# Minibinder mutants against an Avibacterium ImpA family protein

The target is a type VI secretion system ImpA family N-terminal domain-containing protein from Avibacterium.

Target sequence: MKNMDKHITEIQVGKNPSNTDAYLKIREQINFLSRPEKRIDWRKVANLSYGIFNQNGMDLQTLCYYTVAKAYLDPTITQINQNLSIMATLMSNHWSTFWPDGIQARINILNWLNKHISPLILSINIDD

Starting binder sequence: LPHSEQDKLLIELFETHIEKLKDMREIAKKKGSKRAKKIAAELLEFIQLYQEWVKVLKKVHKKVKAAEEAARQ

This is the structural model for those sequences.
């Protein structure tokens, strides 16, 4: 799986991906968070998200799923920063156009991102 | 909530998280080992990215608040 270039200054902004088969499969995996007997296939989430980027372009929700998936697969601050930088570019350059367009939806996405990323970063052992 | 209040709550969330990360970075700096110095540098980059996000969100908040105030006249 190729990593995205953290120096991208232009992003292809995607439309609403929610009617795609790939997005529905991502949602199926994310829904496993509420099912203790199920385990999320984060590699599947990352691969499906990357496919959406290539076929549809980038949107905030799919990029968030990708960022969290890659963080669970490779929990290094350097790797997480690469994907956060791409999210920063989307927000800085495309705020008026990226999906979803509702501010409450955007707040929910960023809050969910922090819930997953924050424990990974804060759990890094620096006492050794 | 009005959109300007929702923007404000998001900004406050990120600012709170940034402060927690700064505290963690200070702990890493005090440890001083090779690994701790690497972690401190990586945390600084993470903090700077979140600060960029806050800067964008504050710009959006200012525009949304002004638009809401104009609509109330």
């Amino acid at each position: 799986m190729k990593n995205m270039d953290k120096h991208i200054t232009e992003i292809q902004v995607g439309k609403n991906p929610s009617n795609t088969d790939a997005y529905l499969k991502i949602r199926e995996q994310i829904n496993f968070l509420s099912r203790p007997e199920k385990r999320i296939d984060w590699r599947k989430v990352a691969n499906l998200s990357y496919g959406i980027f290539n076929q549809n372009g980038m949107d905030l929700q799919t990029l968030c799923y990708y960022t969290v998936a890659k963080a669970y697969l490779d929990p290094t601050i350097t790797q997480i920063n690469q994907n956060l930088s791409i999210m920063a570019t989307l927000m800085s350059n495309h705020w008026s156009t990226f999906w979803p367009d509702g501010i409450q939806a955007r707040i929910n996405i960023l809050n969910w991102l922090n819930k997953h990323i924050s424990p990974l970063i804060l759990s890094i052992n620096i006492d050794d | 909530l009005p959109h300007s209040e929702q923007d404000k709550l998001l900004i406050e969330l990120f600012e709170t998280h940034i402060e927690k990360l700064k505290d963690m970075r200070e702990i890493a700096k005090k440890k001083g080992s090779k690994r701790a110095k690497k972690i401190a540098a990586e945390l600084l980059e993470f903090i700077q990215l979140y600060q960029e996000w806050v800067k964008v969100l504050k710009k959006v908040h200012k525009k949304v608040k002004a638009a809401e105030e104009a609509a109330r006249q």

All structures and binding changes described here are computational predictions, not experimental observations.

## E45K

Glu45, on the binder's second helix, rests against target Asn81. Binding to the target under E45K is predicted to be impaired, and the starting design stays the parent. The mutant cannot be placed reliably on the target, so its contacts are unknown. Lysine may be a poorer partner for the asparagine amide, or the charge reversal may be unfavorable here.

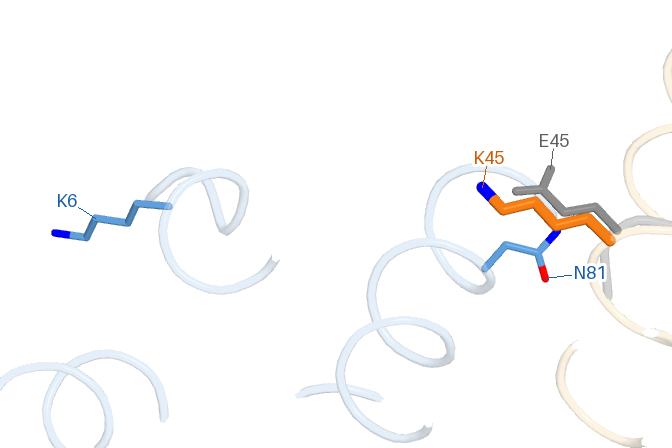
E45K near target Lys6 and Asn81, with the old side chain in gray, the new one in orange and target residues in blue. The close-ups each come from a single predicted structure, whose polar contacts are dashed; the discussion ignores those that don't recur across predictions.

## R35M

Arg35, on the binder's second helix, hydrogen bonds to the backbone of Asn125 in a target loop. In the prediction, R35M appears to impair binding, and it is dropped. No dependable complex emerges, but a methionine side chain cannot donate that hydrogen bond, which plausibly loosens the hold on the loop.

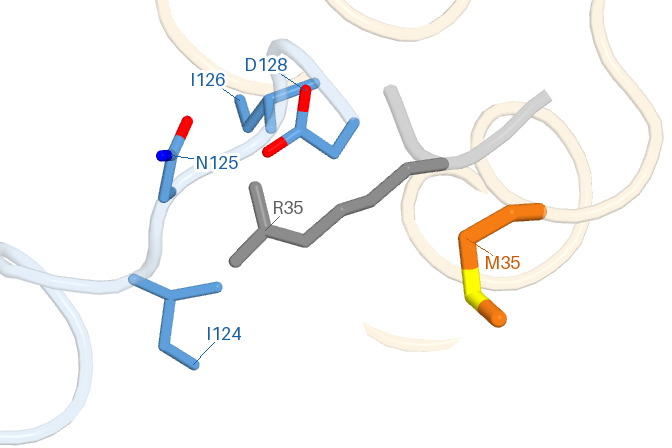
R35M beside target Ile124, Asn125, Ile126 and Asp128.

## L43G

Binder Leu43, also on the second helix, lies against target Ile77. All told, the L43G mutant is expected to bind much more weakly, so the parent stands. Its position on the target is uncertain. Glycine removes a hydrophobic side chain and tends to destabilize helices, and either could explain the loss.

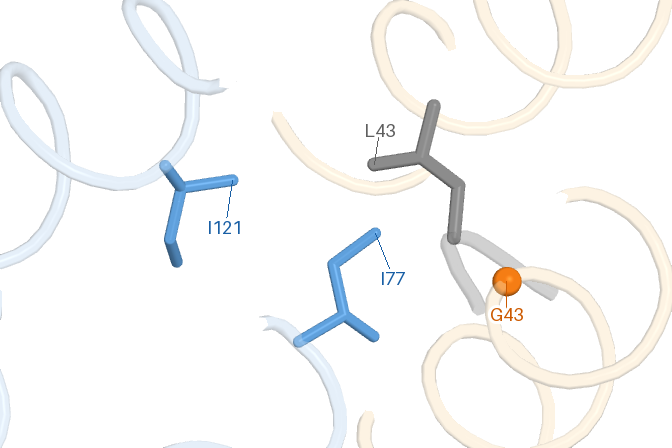
L43G with target Ile77 and Ile121.

## E42F

Glu42, on the binder's second helix, touches target Ile77, hydrogen bonds to target Thr78 and makes a backbone hydrogen bond to target Asn81. As modelled, E42F leaves the binder holding the target far less tightly, and it is not kept. There is no trustworthy bound structure to inspect. A phenyl ring cannot replace the bond to Thr78 and may also be too bulky for the site.

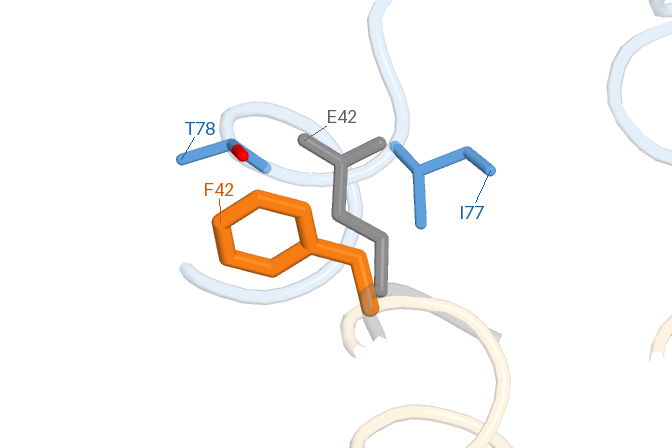
E42F laid onto the parent's pose, with target Ile77 and Thr78.

## E52L

Binder Glu52, further along the second helix, only grazes target Ala88. The model says E52L leaves the interface about as strong as before, and the parent is retained. Leucine brushes target Ala88 and Ser92, probably too lightly to gain much from being hydrophobic. Elsewhere, binder Val56 meets target Met91, while binder Leu10, Met24 and Lys31 lose their packing against target Leu110, Ile121 and Asp127, respectively.

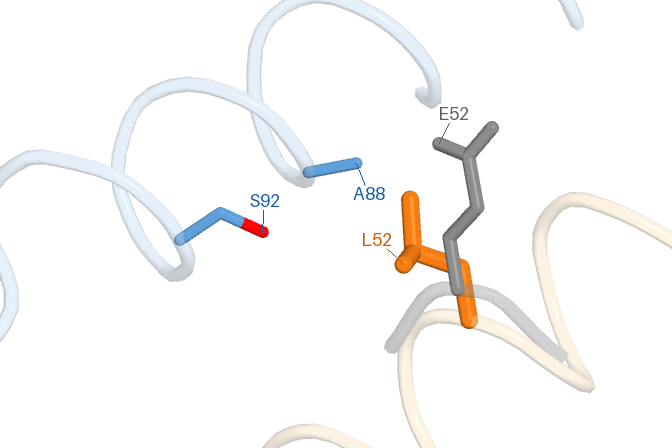
E52L next to target Ala88 and Ser92.

## F46N

Phe46, on the binder's second helix, sits against target Asn81, Leu84, Ile117 and Ile121. Computed binding under F46N is improved, and this mutant becomes the parent.

Asn46 gives up the ring's packing and hydrogen bonds to target Asn81. The binder also loses Met24's contact with target Ile121, Lys31's packing against target Asp127 and Tyr50's hydrogen bond to target Asn114. Pairing amide with amide may suit this spot better than wedging in a large ring, although the contacts alone do not fully explain a gain amid these losses.

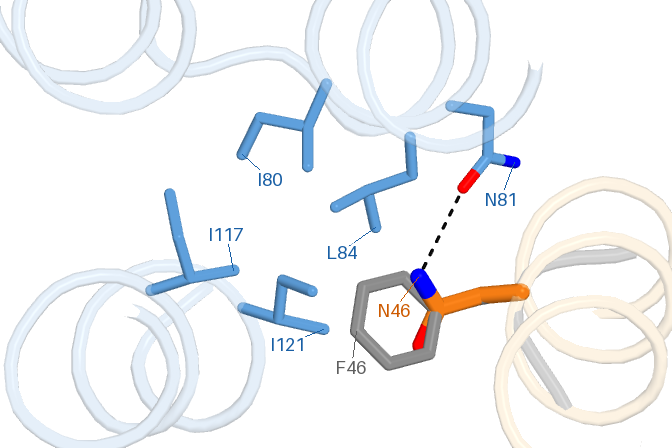
F46N among target Ile80, Asn81, Leu84, Ile117 and Ile121.

## L43R

In the new parent, binder Leu43 still contacts target Ile77. L43R appears to impair predicted binding severely, and leucine stays. The mutant has no reliable placement on the target. Arginine, unlike glycine, is large and favors helices, so the likely problem common to both is the loss of a hydrophobic group, here with the added cost of a charge among nonpolar residues.

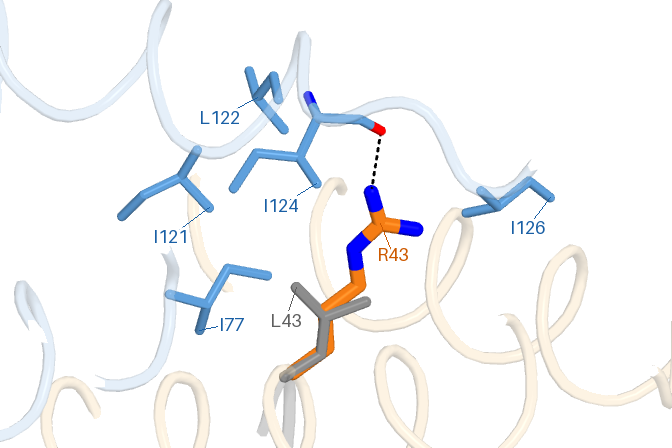
L43R with target Ile77, Ile121, Leu122, Ile124 and Ile126.

## W53M

Trp53, on the binder's second helix, spans target Leu84, Met87, Ala88, Met91, Leu110 and Leu113. All told, the W53M mutant is predicted to bind far more strongly. It becomes the parent, carrying F46N with it.

Met53 contacts just Ala88 and Met91 of the target. On the binder's first helix, His3, Gln6 and Leu13 gain contacts with target Ile103, Ile107 and Asn114, respectively, while His17 parts from target Leu122. A slim, flexible side chain may satisfy this hydrophobic patch while letting the first helix settle in a way the rigid indole does not allow.

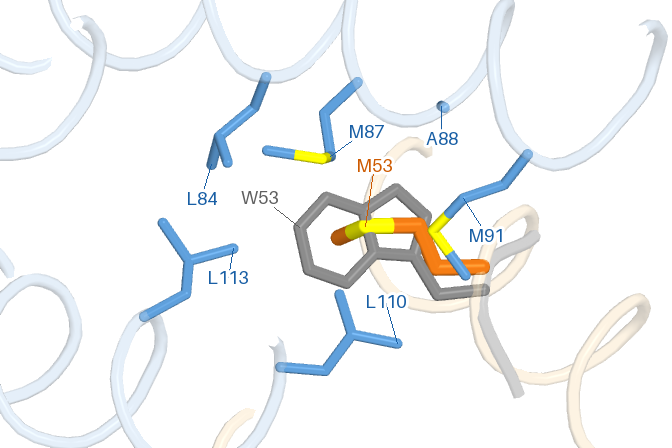
W53M among target Leu84, Met87, Ala88, Met91, Leu110 and Leu113.

## L13G

Leu13, on the binder's first helix, now leans on target Asn114. L13G probably leaves binding about as tight, according to the prediction, and is not carried forward. Gly13 scarcely reaches Asn114, which suggests that leucine's contact with this polar residue contributes little.

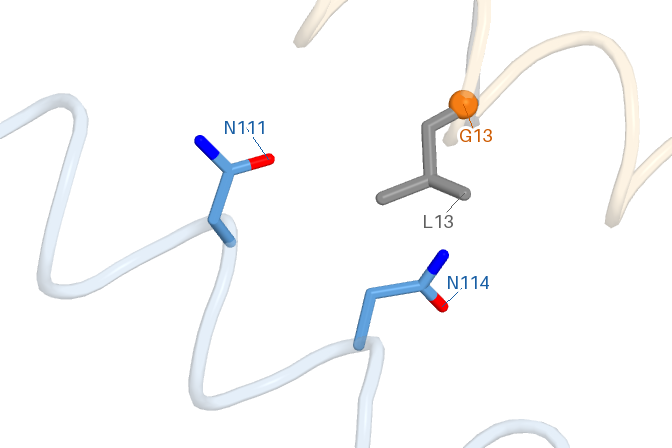
L13G near target Asn111 and Asn114.

## E42D

The parent's Glu42 touches target Ile77 and hydrogen bonds with target Thr78 and, through its backbone, Asn81. The model says E42D leaves the interface about equally strong, and the parent is unchanged. Asp42 keeps all of these interactions, so a shorter carboxylate seems sufficient. Binder Lys38 adds a hydrogen bond to target Thr78, while binder Phe14 loses contact with target Leu110.

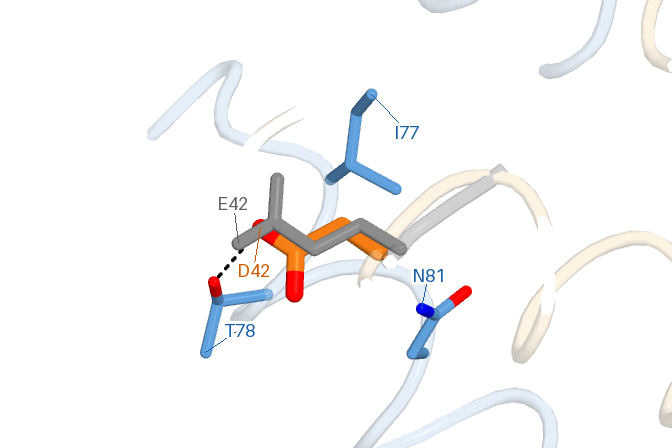
E42D with target Ile77, Thr78 and Asn81.

## E42Q

This mutation removes the charge of binder Glu42 where it meets target Ile77, Thr78 and Asn81. Predicted binding under E42Q is essentially preserved, and glutamate is retained. Gln42 reproduces the same packing and hydrogen bonds. Taken with the aspartate and phenylalanine mutants, this implies that the position needs a hydrogen-bonding group more than a negative charge.

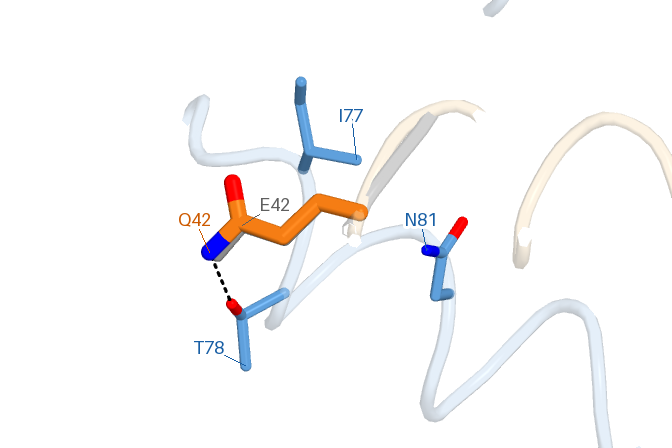
E42Q with target Ile77, Thr78 and Asn81.

## F14N

Phe14, on the binder's first helix, lies against target Leu110 and Asn114. F14N appears to have little effect on computed binding and is not adopted. Asn14 hydrogen bonds to target Asn114, while binder Tyr50 loses both its bond and its packing with that residue. Binder His17 picks up target Leu122. The target asparagine seems to trade one partner for another, with little net change.

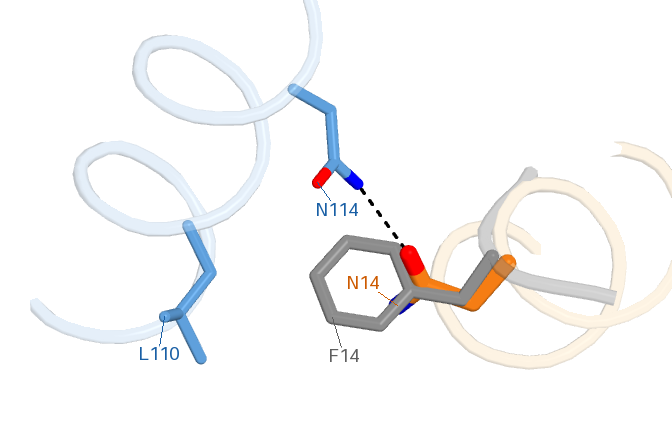
F14N beside target Leu110 and Asn114.

## K31N

Lys31, at the end of the binder's first helix, touches target Ile126 and forms a salt bridge with target Asp127. All told, the K31N mutant is expected to bind much as the parent does, and does not replace it. Asn31 keeps the Ile126 contact and hydrogen bonds to Asp127, so the salt bridge looks dispensable.

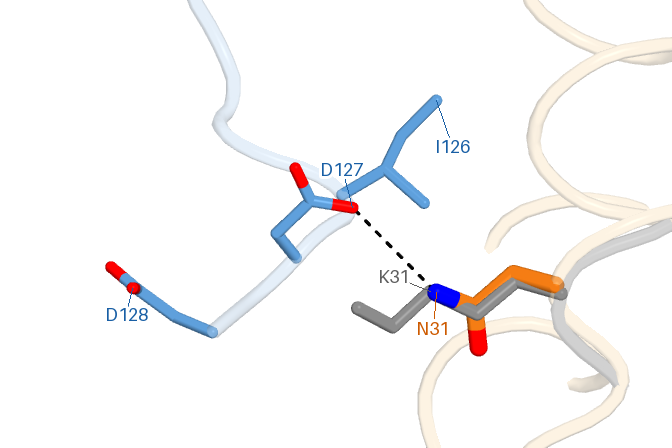
K31N by target Ile126, Asp127 and Asp128.

## L43F

Here an aromatic ring replaces binder Leu43, which rests on target Ile77. As modelled, L43F probably leaves the binder holding on about as tightly, and the parent keeps leucine.

Phe43 lies against target Ile124 and Ile126 instead. Binder His17, Leu21 and Glu42 gain packing with target Leu122, Ile121 and Thr78, respectively, while the first-helix contacts gained with W53M disappear. Set beside glycine and arginine, this suggests that position 43 needs hydrophobic bulk but tolerates different shapes.

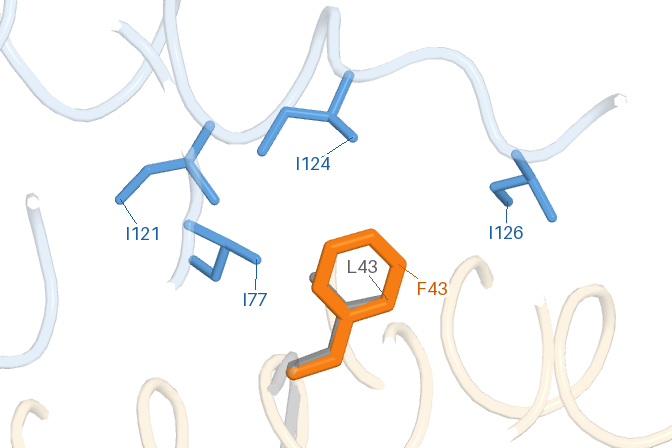
L43F among target Ile77, Ile121, Ile124 and Ile126.

## K31R

Binder Lys31, which contacts target Ile126 and pairs with target Asp127, becomes another positive residue. The model says K31R leaves the strength of the interface largely intact, and the parent stands. Arg31 keeps the salt bridge but not the Ile126 contact, which apparently matters little.

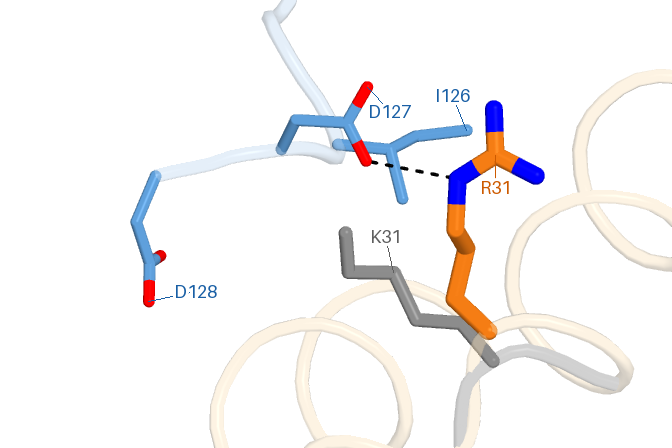
K31R by target Ile126, Asp127 and Asp128.

## K31D

This mutation reverses the charge of binder Lys31, the neighbor of target Ile126 and salt-bridge partner of target Asp127. Binding under K31D is predicted to be roughly preserved, and lysine stays. Asp31 loses both interactions and puts a negative charge near Asp127, so the contacts would suggest a penalty. Water may screen the charges here, or the end of the target chain may be flexible enough to adapt.

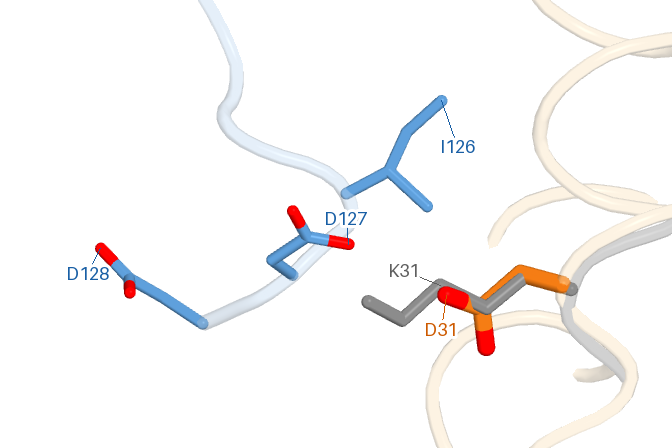
K31D by target Ile126, Asp127 and Asp128.

## L13D

Binder Leu13, lying against target Asn114, is exchanged for an acidic residue. L13D appears to make little difference to modelled binding and is not kept. Asp13 only skims target Asn111 and Asn114. Binder His17 gains contact with target Leu122, and binder Tyr50 loses its packing against target Leu84 and Asn114. As with glycine, the result points to a peripheral role for position 13.

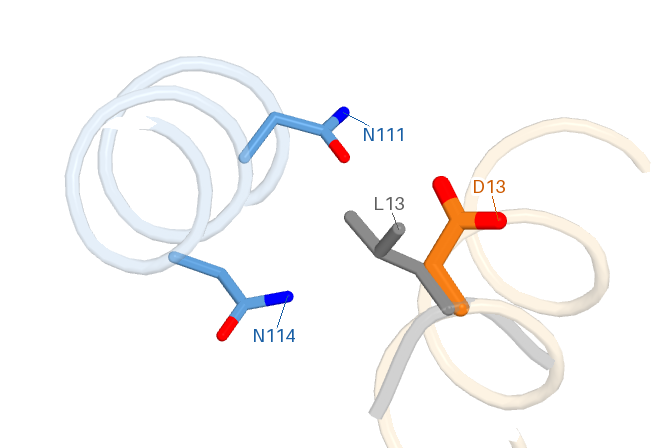
L13D near target Asn111 and Asn114.

## The resulting design

The best design overall carries F46N and W53M. It is predicted to bind far more strongly than the starting binder, with a confidently modelled interface.

Final binder sequence: LPHSEQDKLLIELFETHIEKLKDMREIAKKKGSKRAKKIAAELLENIQLYQEMVKVLKKVHKKVKAAEEAARQ

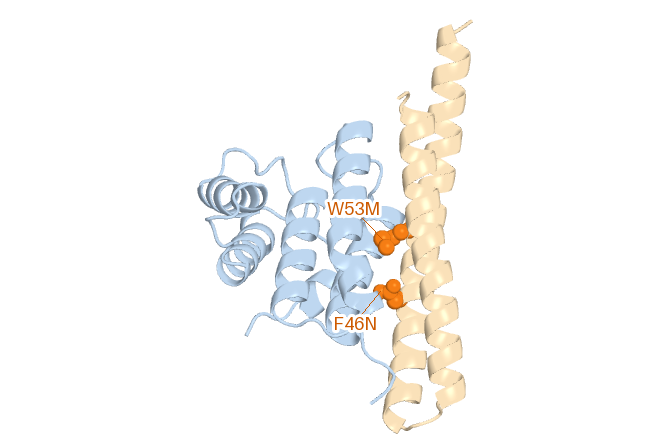
The final complex, with the target in pale blue, the binder in pale orange and the side chains from F46N and W53M as orange spheres.

## What the target wants from a binder

Among the positions tested, those on the binder's second helix carry the interface. The predictions favor methionine over tryptophan at 53, against target Ala88 and Met91, and asparagine over phenylalanine at 46, bonding to target Asn81. At both sites the large aromatic residue touches more of the target yet fares worse.

The predictions also favor a sizeable hydrophobic residue at binder position 43 (leucine or phenylalanine) and a hydrogen-bond partner for target Thr78 at 42 (glutamate, aspartate or glutamine). They support keeping binder Arg35 against the target loop and binder Glu45 beside target Asn81. The substitutions to avoid are glycine or arginine at 43 and phenylalanine at 42, followed by methionine at 35 and lysine at 45.

Binder positions 13, 14, 31 and 52 accept every substitution tried with little predicted change, so they appear to offer the most freedom.